# Changing a minibinder against YceD

The target was YceD from Pseudomonadota, a protein linked to accumulation of the large ribosomal RNA subunit. Its binding site combined an exposed strand, an acidic loop and hydrophobic surfaces on nearby helices and loops.

Target sequence: MFARPFIDSVDFARNGKEMRGEIAVSELSRLADLLAKPDGLLTYKVLGFREEGRDMLEVSLQGVCTLRCQRCLSELEYPVKLVSRLWLLPASKLDEAEEDDEVDAIEAEPRLDVLALIEEELLLGLPFAPRHPEGECAPAANDLKQKVSPFAVLAGLKK

Starting binder, with 64 residues and three helices: SMFKNRTLALKRQAEAGADIIEEYGFTPEEREELMEYIVKRMEKAGAGEKFRRIFRKVLEERNQ

This is the structural model for those sequences.
């Protein structure tokens, strides 16, 4: 299936609409350099609702992607489970939302690109320094980690 | 872009970055490299400069 979904964001919020879908991780081009390989499938849900007079979207993501461990530089199967609640505001009012730093806001678009929203939520939600659980890997050999990521070199250092 | 006001999401990432700095005891030069790396990550979401300001504020608050 290749149709790209768009929604009227305020209409979604005010009418309690819901959209569900799937996307291959390989289709999220802004993630490419974070992935150890292109495999993986994410399921998503976008739910509109109102809360305390605010037009809201809830974005949920579940699935698996393969990241690169910043300790050992090998493949790390990463379970994705993210939920974001977003206040919909016209662009002119986004400064008001910044004063409330307990609520995230995005521009209320009449033709909101759902896959772009999913990609951006994932970019903001994925750890920037993913690592295998403690004790399950060791720092990588010097030559390899120098070519993969500057952070991986730094993350492997101790005091 | 849709990330014009994602202060809470950026603050969560800034707290995670501060946690890593404290855990590993990076030198000042290594801390700058870490910050640059994280900022470049957040730039992909259109929020690199906003993240830099938030991250510095988080680090300052932890030095009280």
């Amino acid at each position: 299936m290749f149709a790209r979904p768009f929604i009227d964001s305020v209409d979604f919020a005010r009418n309690g609409k819901e959209m569900r879908g799937e996307i291959a991780v390989s289709e999220l081009s802004r993630l490419a350099d974070l992935l150890a390989k292109p495999d993986g499938l994410l399921t998503y849900k976008v739910l509109g609702f109102r809360e305390e007079g605010r037009d809201m979207l809830e974005v949920s993501l579940q699935g698996v992607c393969t990241l690169r461990c910043q300790r050992c530089l090998s493949e790390l199967e990463y379970p994705v489970k993210l939920v974001s609640r977003l206040w919909l505001l016209p662009a002119s009012k986004l400064d008001e939302a910044e004063e409330d730093d307990e609520v995230d806001a995005i521009e209320a678009e009449p033709r909101l690109d759902v896959l772009a929203l999913i990609e951006e939520e994932l970019l903001l939600g994925l750890p920037f320094a993913p690592r295998h659980p403690e004790g399950e890997c060791a720092p990588a050999a010097n030559d390899l980690k120098q070519k993969v990521s500057p952070f991986a070199v730094l993350a492997g250092l101790k005091k | 872009s849709m990330f014009k006001n994602r202060t809470l999401a950026l603050k969560r990432q800034a707290e995670a970055g501060a946690d890593i700095i404290e855990e590993y005891g990076f030198t000042p030069e290594e801390r700058e490299e870490l910050m640059e790396y994280i900022v470049k990550r957040m730039e992909k979401a259109g929020a690199g400069e906003k993240f830099r300001r938030i991250f510095r504020k988080v680090l300052e608050e932890r030095n009280q």

All structures and binding changes were computed, and none was confirmed by measurement. Each mutant was compared with the parent sequence, meaning the best design so far, and its changes were carried forward only where stated. Headings give binder positions.

## F to Y at position 26, Y to R at position 37

Binder F26, in a loop, rested against target L154, while Y37 in helix 2 grazed target F128. Were the binder to take on both changes, the predicted result would be a loss of binding.

The binder shifted, R37 took over the L154 contact, and Y26 found no lasting partner. Binder R41 also lost a hydrogen bond to target P127. Neither change could be blamed alone.

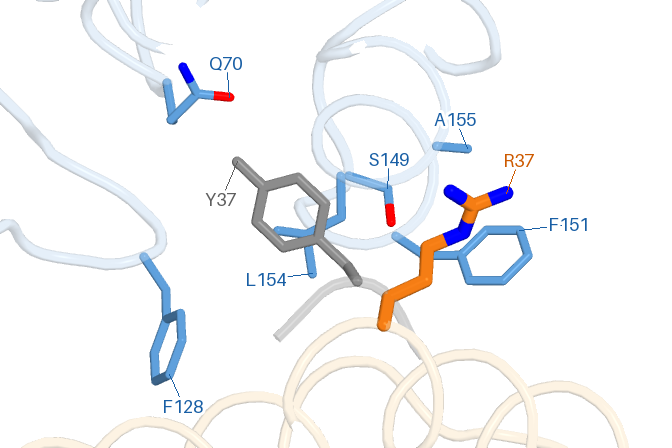
Y to R at position 37 near target F128 and L154, with the old side chain gray, the new one orange and target residues blue. Throughout, dashed lines are the polar contacts of just the one model drawn; a bond that most other predictions lack is treated as absent in the text.

## N to Q at position 5, A to S at position 45

Binder N5, in the N-terminal loop, touched target A97 and E98 and paired backbones with A105. In helix 2, A45 met target L123 and L124. For this mutant, the predicted affinity declined.

Q5 moved to target V83, S84 and D104, and S45 kept only L124. A polar hydroxyl may suit those leucines poorly, although the rearranged loop could also have contributed.

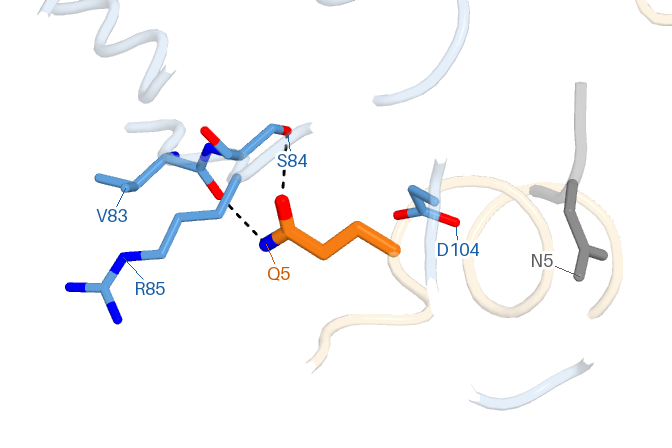
N to Q at position 5 near target V83, S84 and D104, with the old binder laid onto the new pose.

## Q to I at position 13, K to Q at position 44

Binder Q13, in helix 1, hydrogen-bonded to the target backbone at L124 and L126 and touched F128. In helix 2, K44 contacted target R30 and L123 and formed a salt bridge with D33. The modelled interaction suffered greatly.

No reliable placement of the binder emerged. Isoleucine cannot hydrogen-bond through its side chain and glutamine lacks lysine's charge, so two attachment points may have weakened together.

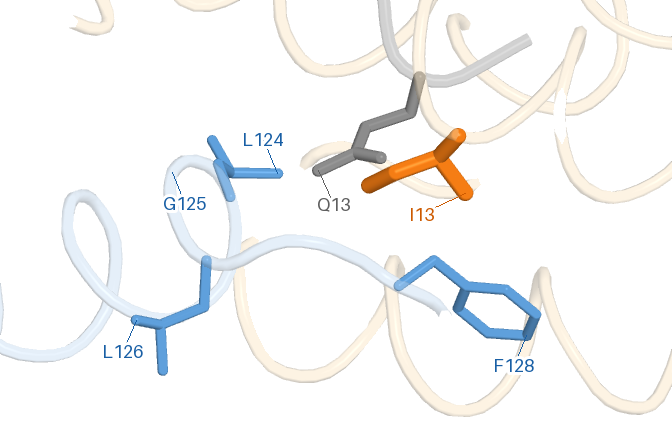
Q to I at position 13, with target L124, L126 and F128.

## L to F at position 8, Q to H at position 13

Binder L8, early in helix 1, bonded through its backbone to target D104, while Q13 held the target backbone at L124 and L126. Predicted binding after these changes remained comparable.

In a shifted pose, F8 kept the D104 bond and reached target E102. H13 lay against L124 and F128 without either hydrogen bond, suggesting that glutamine's bonds were replaceable.

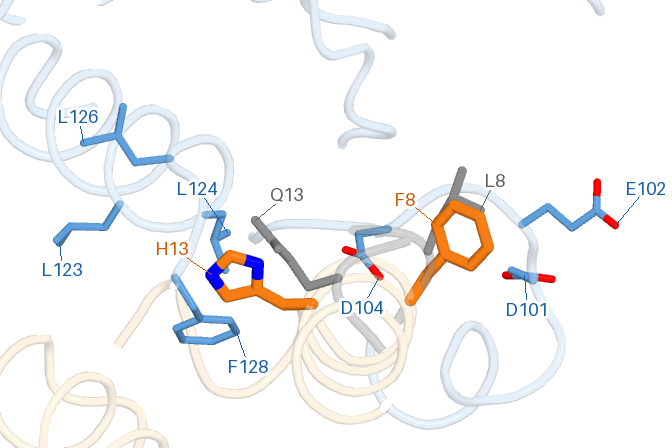
L to F at position 8 and Q to H at position 13, with target E102, D104, L124 and F128.

## L to N at position 8, F to K at position 26

Binder L8 offered target D104 only a backbone bond, and F26 leaned on target L154. This mutant was predicted to be a stronger binder than the parent sequence, and both changes were carried forward.

N8 added hydrogen bonds to D104 and the backbone of target D101. The pose shifted, pairing binder K11 with D101 and bringing binder Y37 to target F128 and P150. Since K26 made no stable contact, asparagine's fit to the acidic loop was the likelier cause.

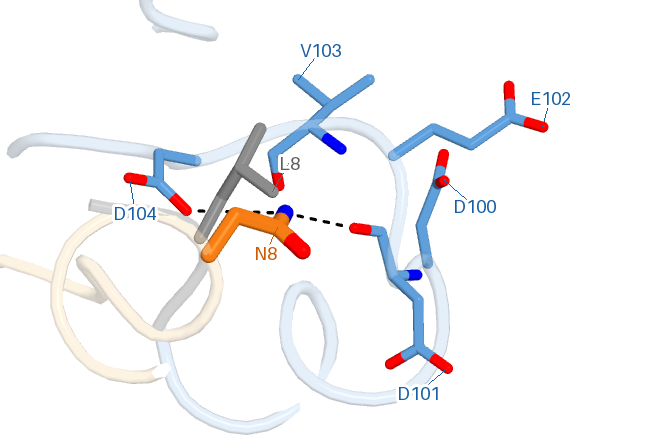
L to N at position 8, with target D101 and D104.

## S to A at position 1, N to L at position 5

The binder's terminal S1 brushed target E120, while N5 touched target E98 and bonded to the backbones of L94 and A105. With both changes, the expected result was essentially no change in binding.

A1 had no steady partner. L5 lay against L94 and kept the A105 backbone pairing, so hydrophobic contact may have offset the missing hydrogen bond.

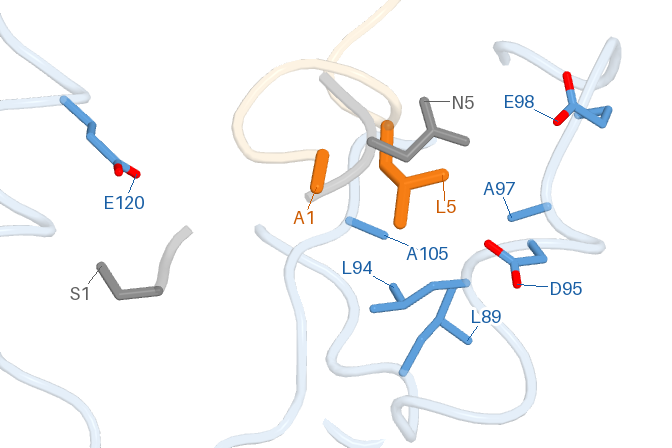
S to A at position 1 and N to L at position 5, with target L94, A105 and E120.

## Q to H at position 13, K to M at position 26

Binder Q13 bonded to target L124 and L126, whereas K26 had no regular partner. For this mutant, the computed affinity held steady.

H13 kept the L124 bond, and M26 skimmed target L154. As the pose moved, binder N5 lost its earlier contacts but K4 gained a salt bridge to target E102, perhaps an even trade.

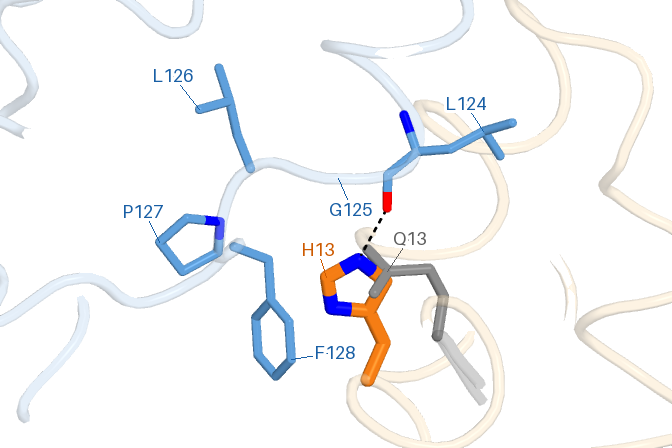
Q to H at position 13, with target L124, L126 and F128.

## N to E at position 8, Q to H at position 13

Binder N8 hydrogen-bonded to target D101 and D104, and Q13 to target L124 and L126. The predicted interaction suffered severely.

H13 still bonded to L124, but E8 lost its hold, the pose shifted, and binder N5 left target A105. Histidine had been tolerated twice, which pointed to glutamate, probably repelled by the acidic loop.

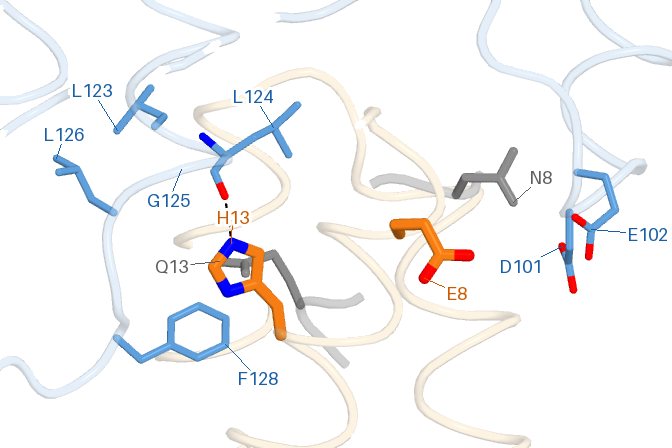
N to E at position 8 and Q to H at position 13, with target D101, E102 and L124.

## E to F at position 33, I to F at position 38

In binder helix 2, E33 touched target L154 and I38 touched target F128. Predicted binding after these changes improved, and both entered the parent sequence.

F33 covered target P150 as well as L154. F38 stayed on F128, joined by binder F51. Aromatic rings plausibly covered these hydrophobic surfaces better, outweighing losses that included binder K11's salt bridge.

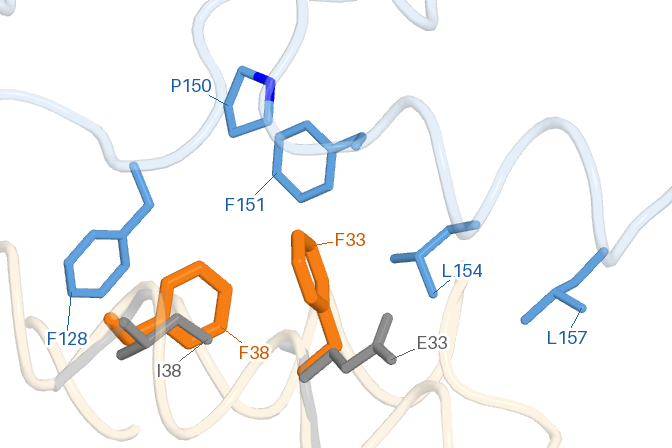
E to F at position 33 and I to F at position 38, with target F128, P150 and L154.

## F to K at position 3, Y to E at position 24

Binder F3, in the N-terminal loop, touched target A91 and paired backbones with E107. Y24, in helix 1, hydrogen-bonded to target R131. This mutant was modelled as a stronger binder than the parent sequence, and both changes were kept.

K3 retained only the backbone pairing. E24 formed salt bridges with target R131 and K158 and touched F151. This charge matching was the likelier benefit, though it was not tested alone.

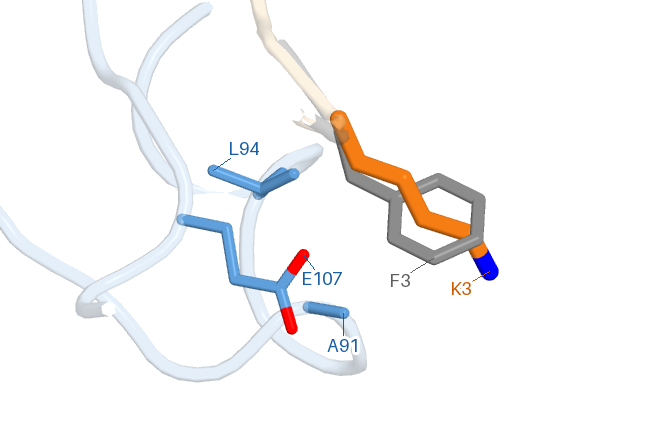
F to K at position 3, with target A91, L94 and E107.

## R to L at position 41, A to L at position 45

Binder R41, in helix 2, lay against target L34 and F128 and bonded to the backbones of L126 and P127. A45 sat against target L123 and L124. Were the binder to adopt both leucines, a loss of binding would be expected.

L41 kept only F128, and L45 only L123. Leucine could not replace arginine's hydrogen bonds and may have been too bulky at position 45.

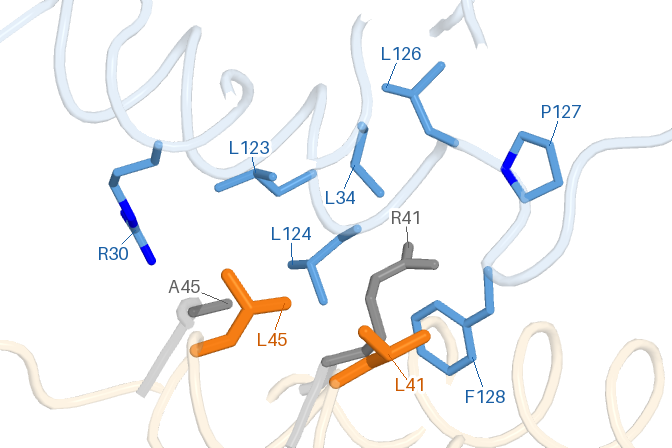
R to L at position 41 and A to L at position 45, with target L123, L126, P127 and F128.

## K to Y at position 4, N to R at position 8

Binder K4, in the N-terminal loop, touched target I106 and formed a salt bridge with E120. N8 now bonded to target D101, V103 and D104. For this mutant, the predicted affinity declined.

Y4 lost the salt bridge. R8 bonded to the backbone of target E102 but gave up asparagine's side-chain bonds. Either loss could have mattered, and positive charge beside the acidic loop apparently did not compensate.

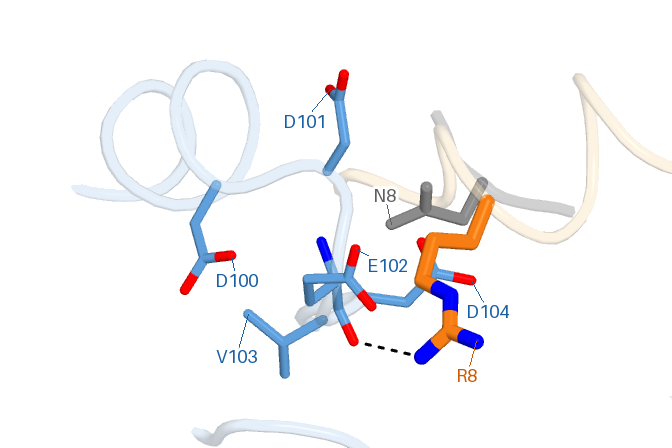
N to R at position 8, with target D101, E102 and D104.

## E to L at position 30, F to M at position 33

In binder helix 2, E30 touched target L154 and K158, and F33 touched target P150, V153 and L157. The computed interaction was essentially unaffected.

L30 only grazed L154, while M33 reached L157 and K158. This surface seemed to accept a flexible hydrophobic side chain in place of a ring.

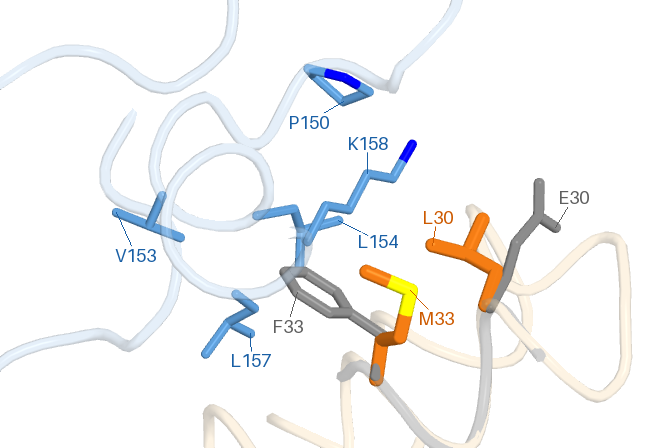
E to L at position 30 and F to M at position 33, with target L154, L157 and K158.

## I to L at position 20, R to Y at position 41

Binder I20, in helix 1, contacted target F128, A129 and F151, while R41 bonded to target L126 and P127. Modelled binding after these changes deteriorated.

L20 kept only A129. Y41 preserved arginine's packing and the L126 bond but missed P127. Reduced packing at position 20 and the loss of arginine may both have contributed.

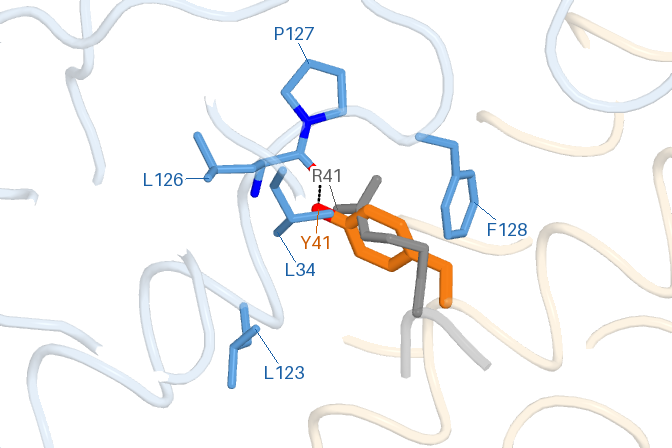
R to Y at position 41, with target L34, L126, P127 and F128.

## G to I at position 17, K to R at position 44

Binder G17, in helix 1, scarcely reached target F128, while K44 engaged target R30, D33 and L123. This mutant was predicted to be a weaker binder than the parent sequence.

I17 met F128 as binder I20 lost it, suggesting crowding. R44 kept only the D33 salt bridge, and binder K26 came near the like-charged target K158.

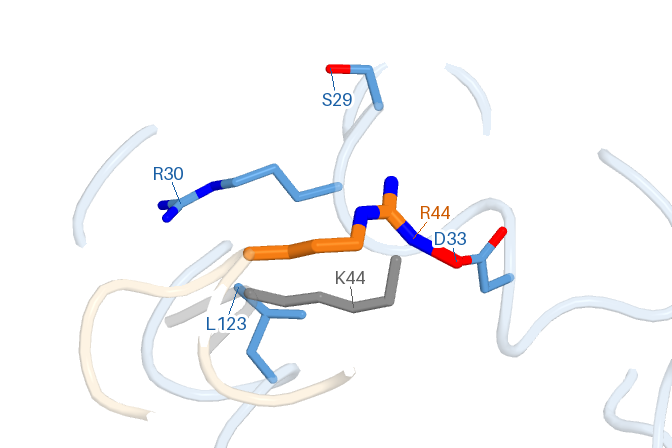
K to R at position 44, with target R30, D33 and L123.

## K to H at position 4, A to S at position 45

Binder K4 contacted target I106 and E120, and A45 nestled against target L123 and L124. With both changes, the computed result was a loss of binding.

H4 kept I106 without the E120 salt bridge, and S45 made only glancing contacts. Both echoed earlier mutants, suggesting a preference for charge at position 4 and a small nonpolar group at 45, though neither was isolated.

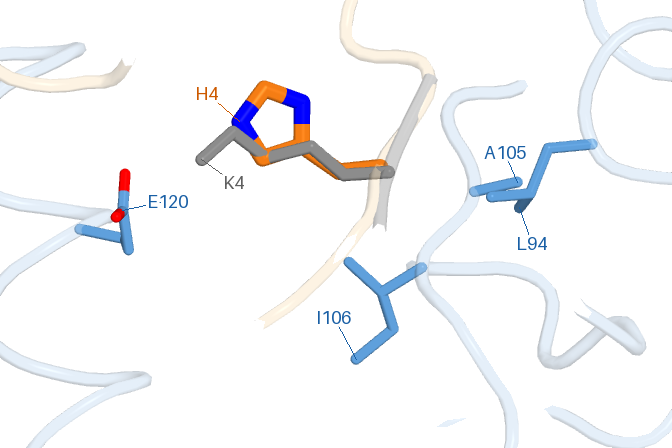
K to H at position 4, with target I106 and E120.

## Q to M at position 13, K to Q at position 50

Binder Q13 bonded to target L124 and L126, and K50, in helix 3, formed a salt bridge with target E98. For this mutant, the predicted affinity held steady.

M13 touched only target F128, and Q50 hardly reached E98. New packing of binder F38 on target F151 and binder M42 on target L124 may have offset the polar losses.

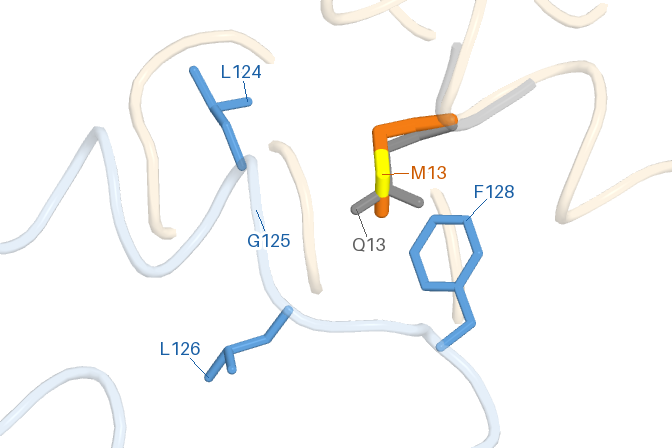
Q to M at position 13, with target L124, L126 and F128.

## N to Y at position 8, R to Y at position 41

Binder N8 bonded to target D101, V103 and D104, and R41 to target L126 and P127. The modelled interaction suffered.

Y8 still lay along the acidic loop but bonded only through its backbone, and Y41 again missed P127. The rings preserved packing, so the cost probably lay in the combined loss of hydrogen bonds.

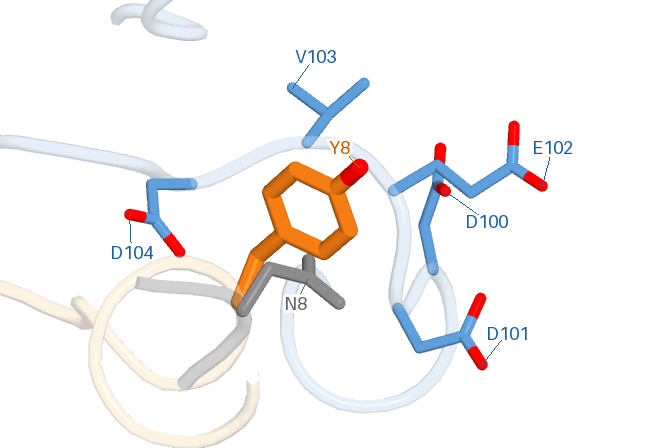
N to Y at position 8, with target D101, E102 and D104.

## N to K at position 5, F to V at position 33

Binder N5 contacted target L94, A97 and A105, and F33 covered target P150, V153 and L157. Predicted binding after these changes remained comparable.

K5 kept the A105 pairing and touched target D100, while V33 met target V153 and L154. Binder N8 lost two hydrogen bonds, perhaps balanced by gains such as a salt bridge from binder K3 to target D95.

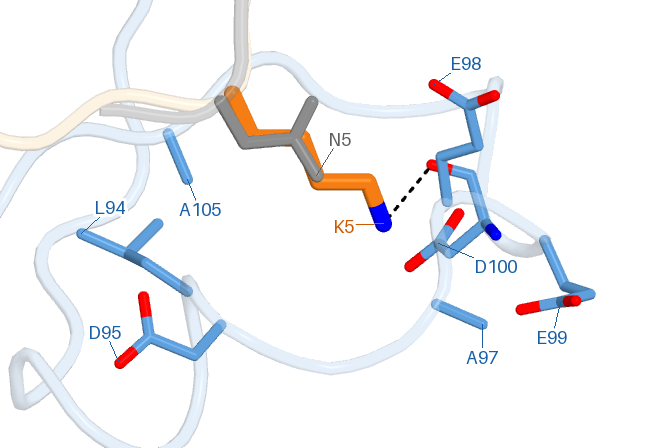
N to K at position 5, with target L94, D100 and A105.

## The final design and what the target wants

The best design was the mutant that introduced K3 and E24, having inherited N8, K26, F33 and F38. It was predicted to bind far better than the starting design, with a confidently modelled interface.

Final sequence: SMKKNRTNALKRQAEAGADIIEEEGKTPEEREFLMEYFVKRMEKAGAGEKFRRIFRKVLEERNQ

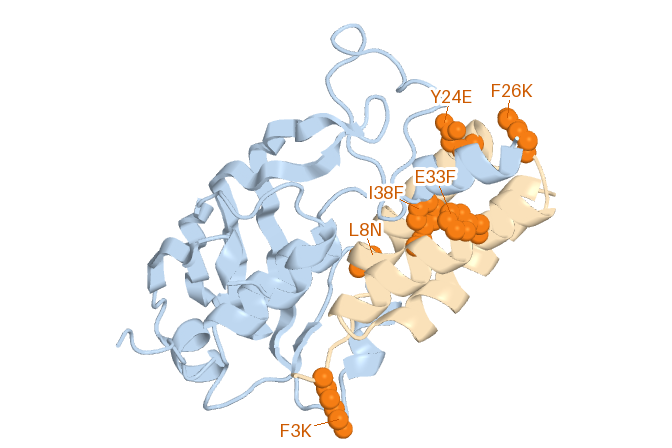
The final complex, with the target pale blue, the binder pale orange and side chains that differ from the start as orange spheres.

Because changes came in pairs, preferences at single positions remained inferences. At the target's acidic loop, the predictions favored a small, neutral hydrogen-bonding side chain, asparagine, at binder position 8. The preceding binder loop paired backbones with the target strand at positions 3 and 5, where side chains had some freedom. Binder K4 and the unchanged R6 supplied positive charge for target E120, E121 and D104.

Around target F128, the predictions favored hydrophobic packing from binder I20 and F38, with R41 reaching the target backbone, K44 pairing with target D33, and a small A45 against the target's leucines. Position 13 accepted glutamine, histidine or methionine. Near the target's C-terminal helix, they favored a hydrophobic residue at position 33 and glutamate at 24, between target R131 and K158.

The predictions argued most strongly against E8 with H13, probably because of the negative charge, and against I13 with Q44. They also disfavored mutants that put arginine or tyrosine at position 8, replaced binder K4 or R41, enlarged A45, or combined I17 with R44.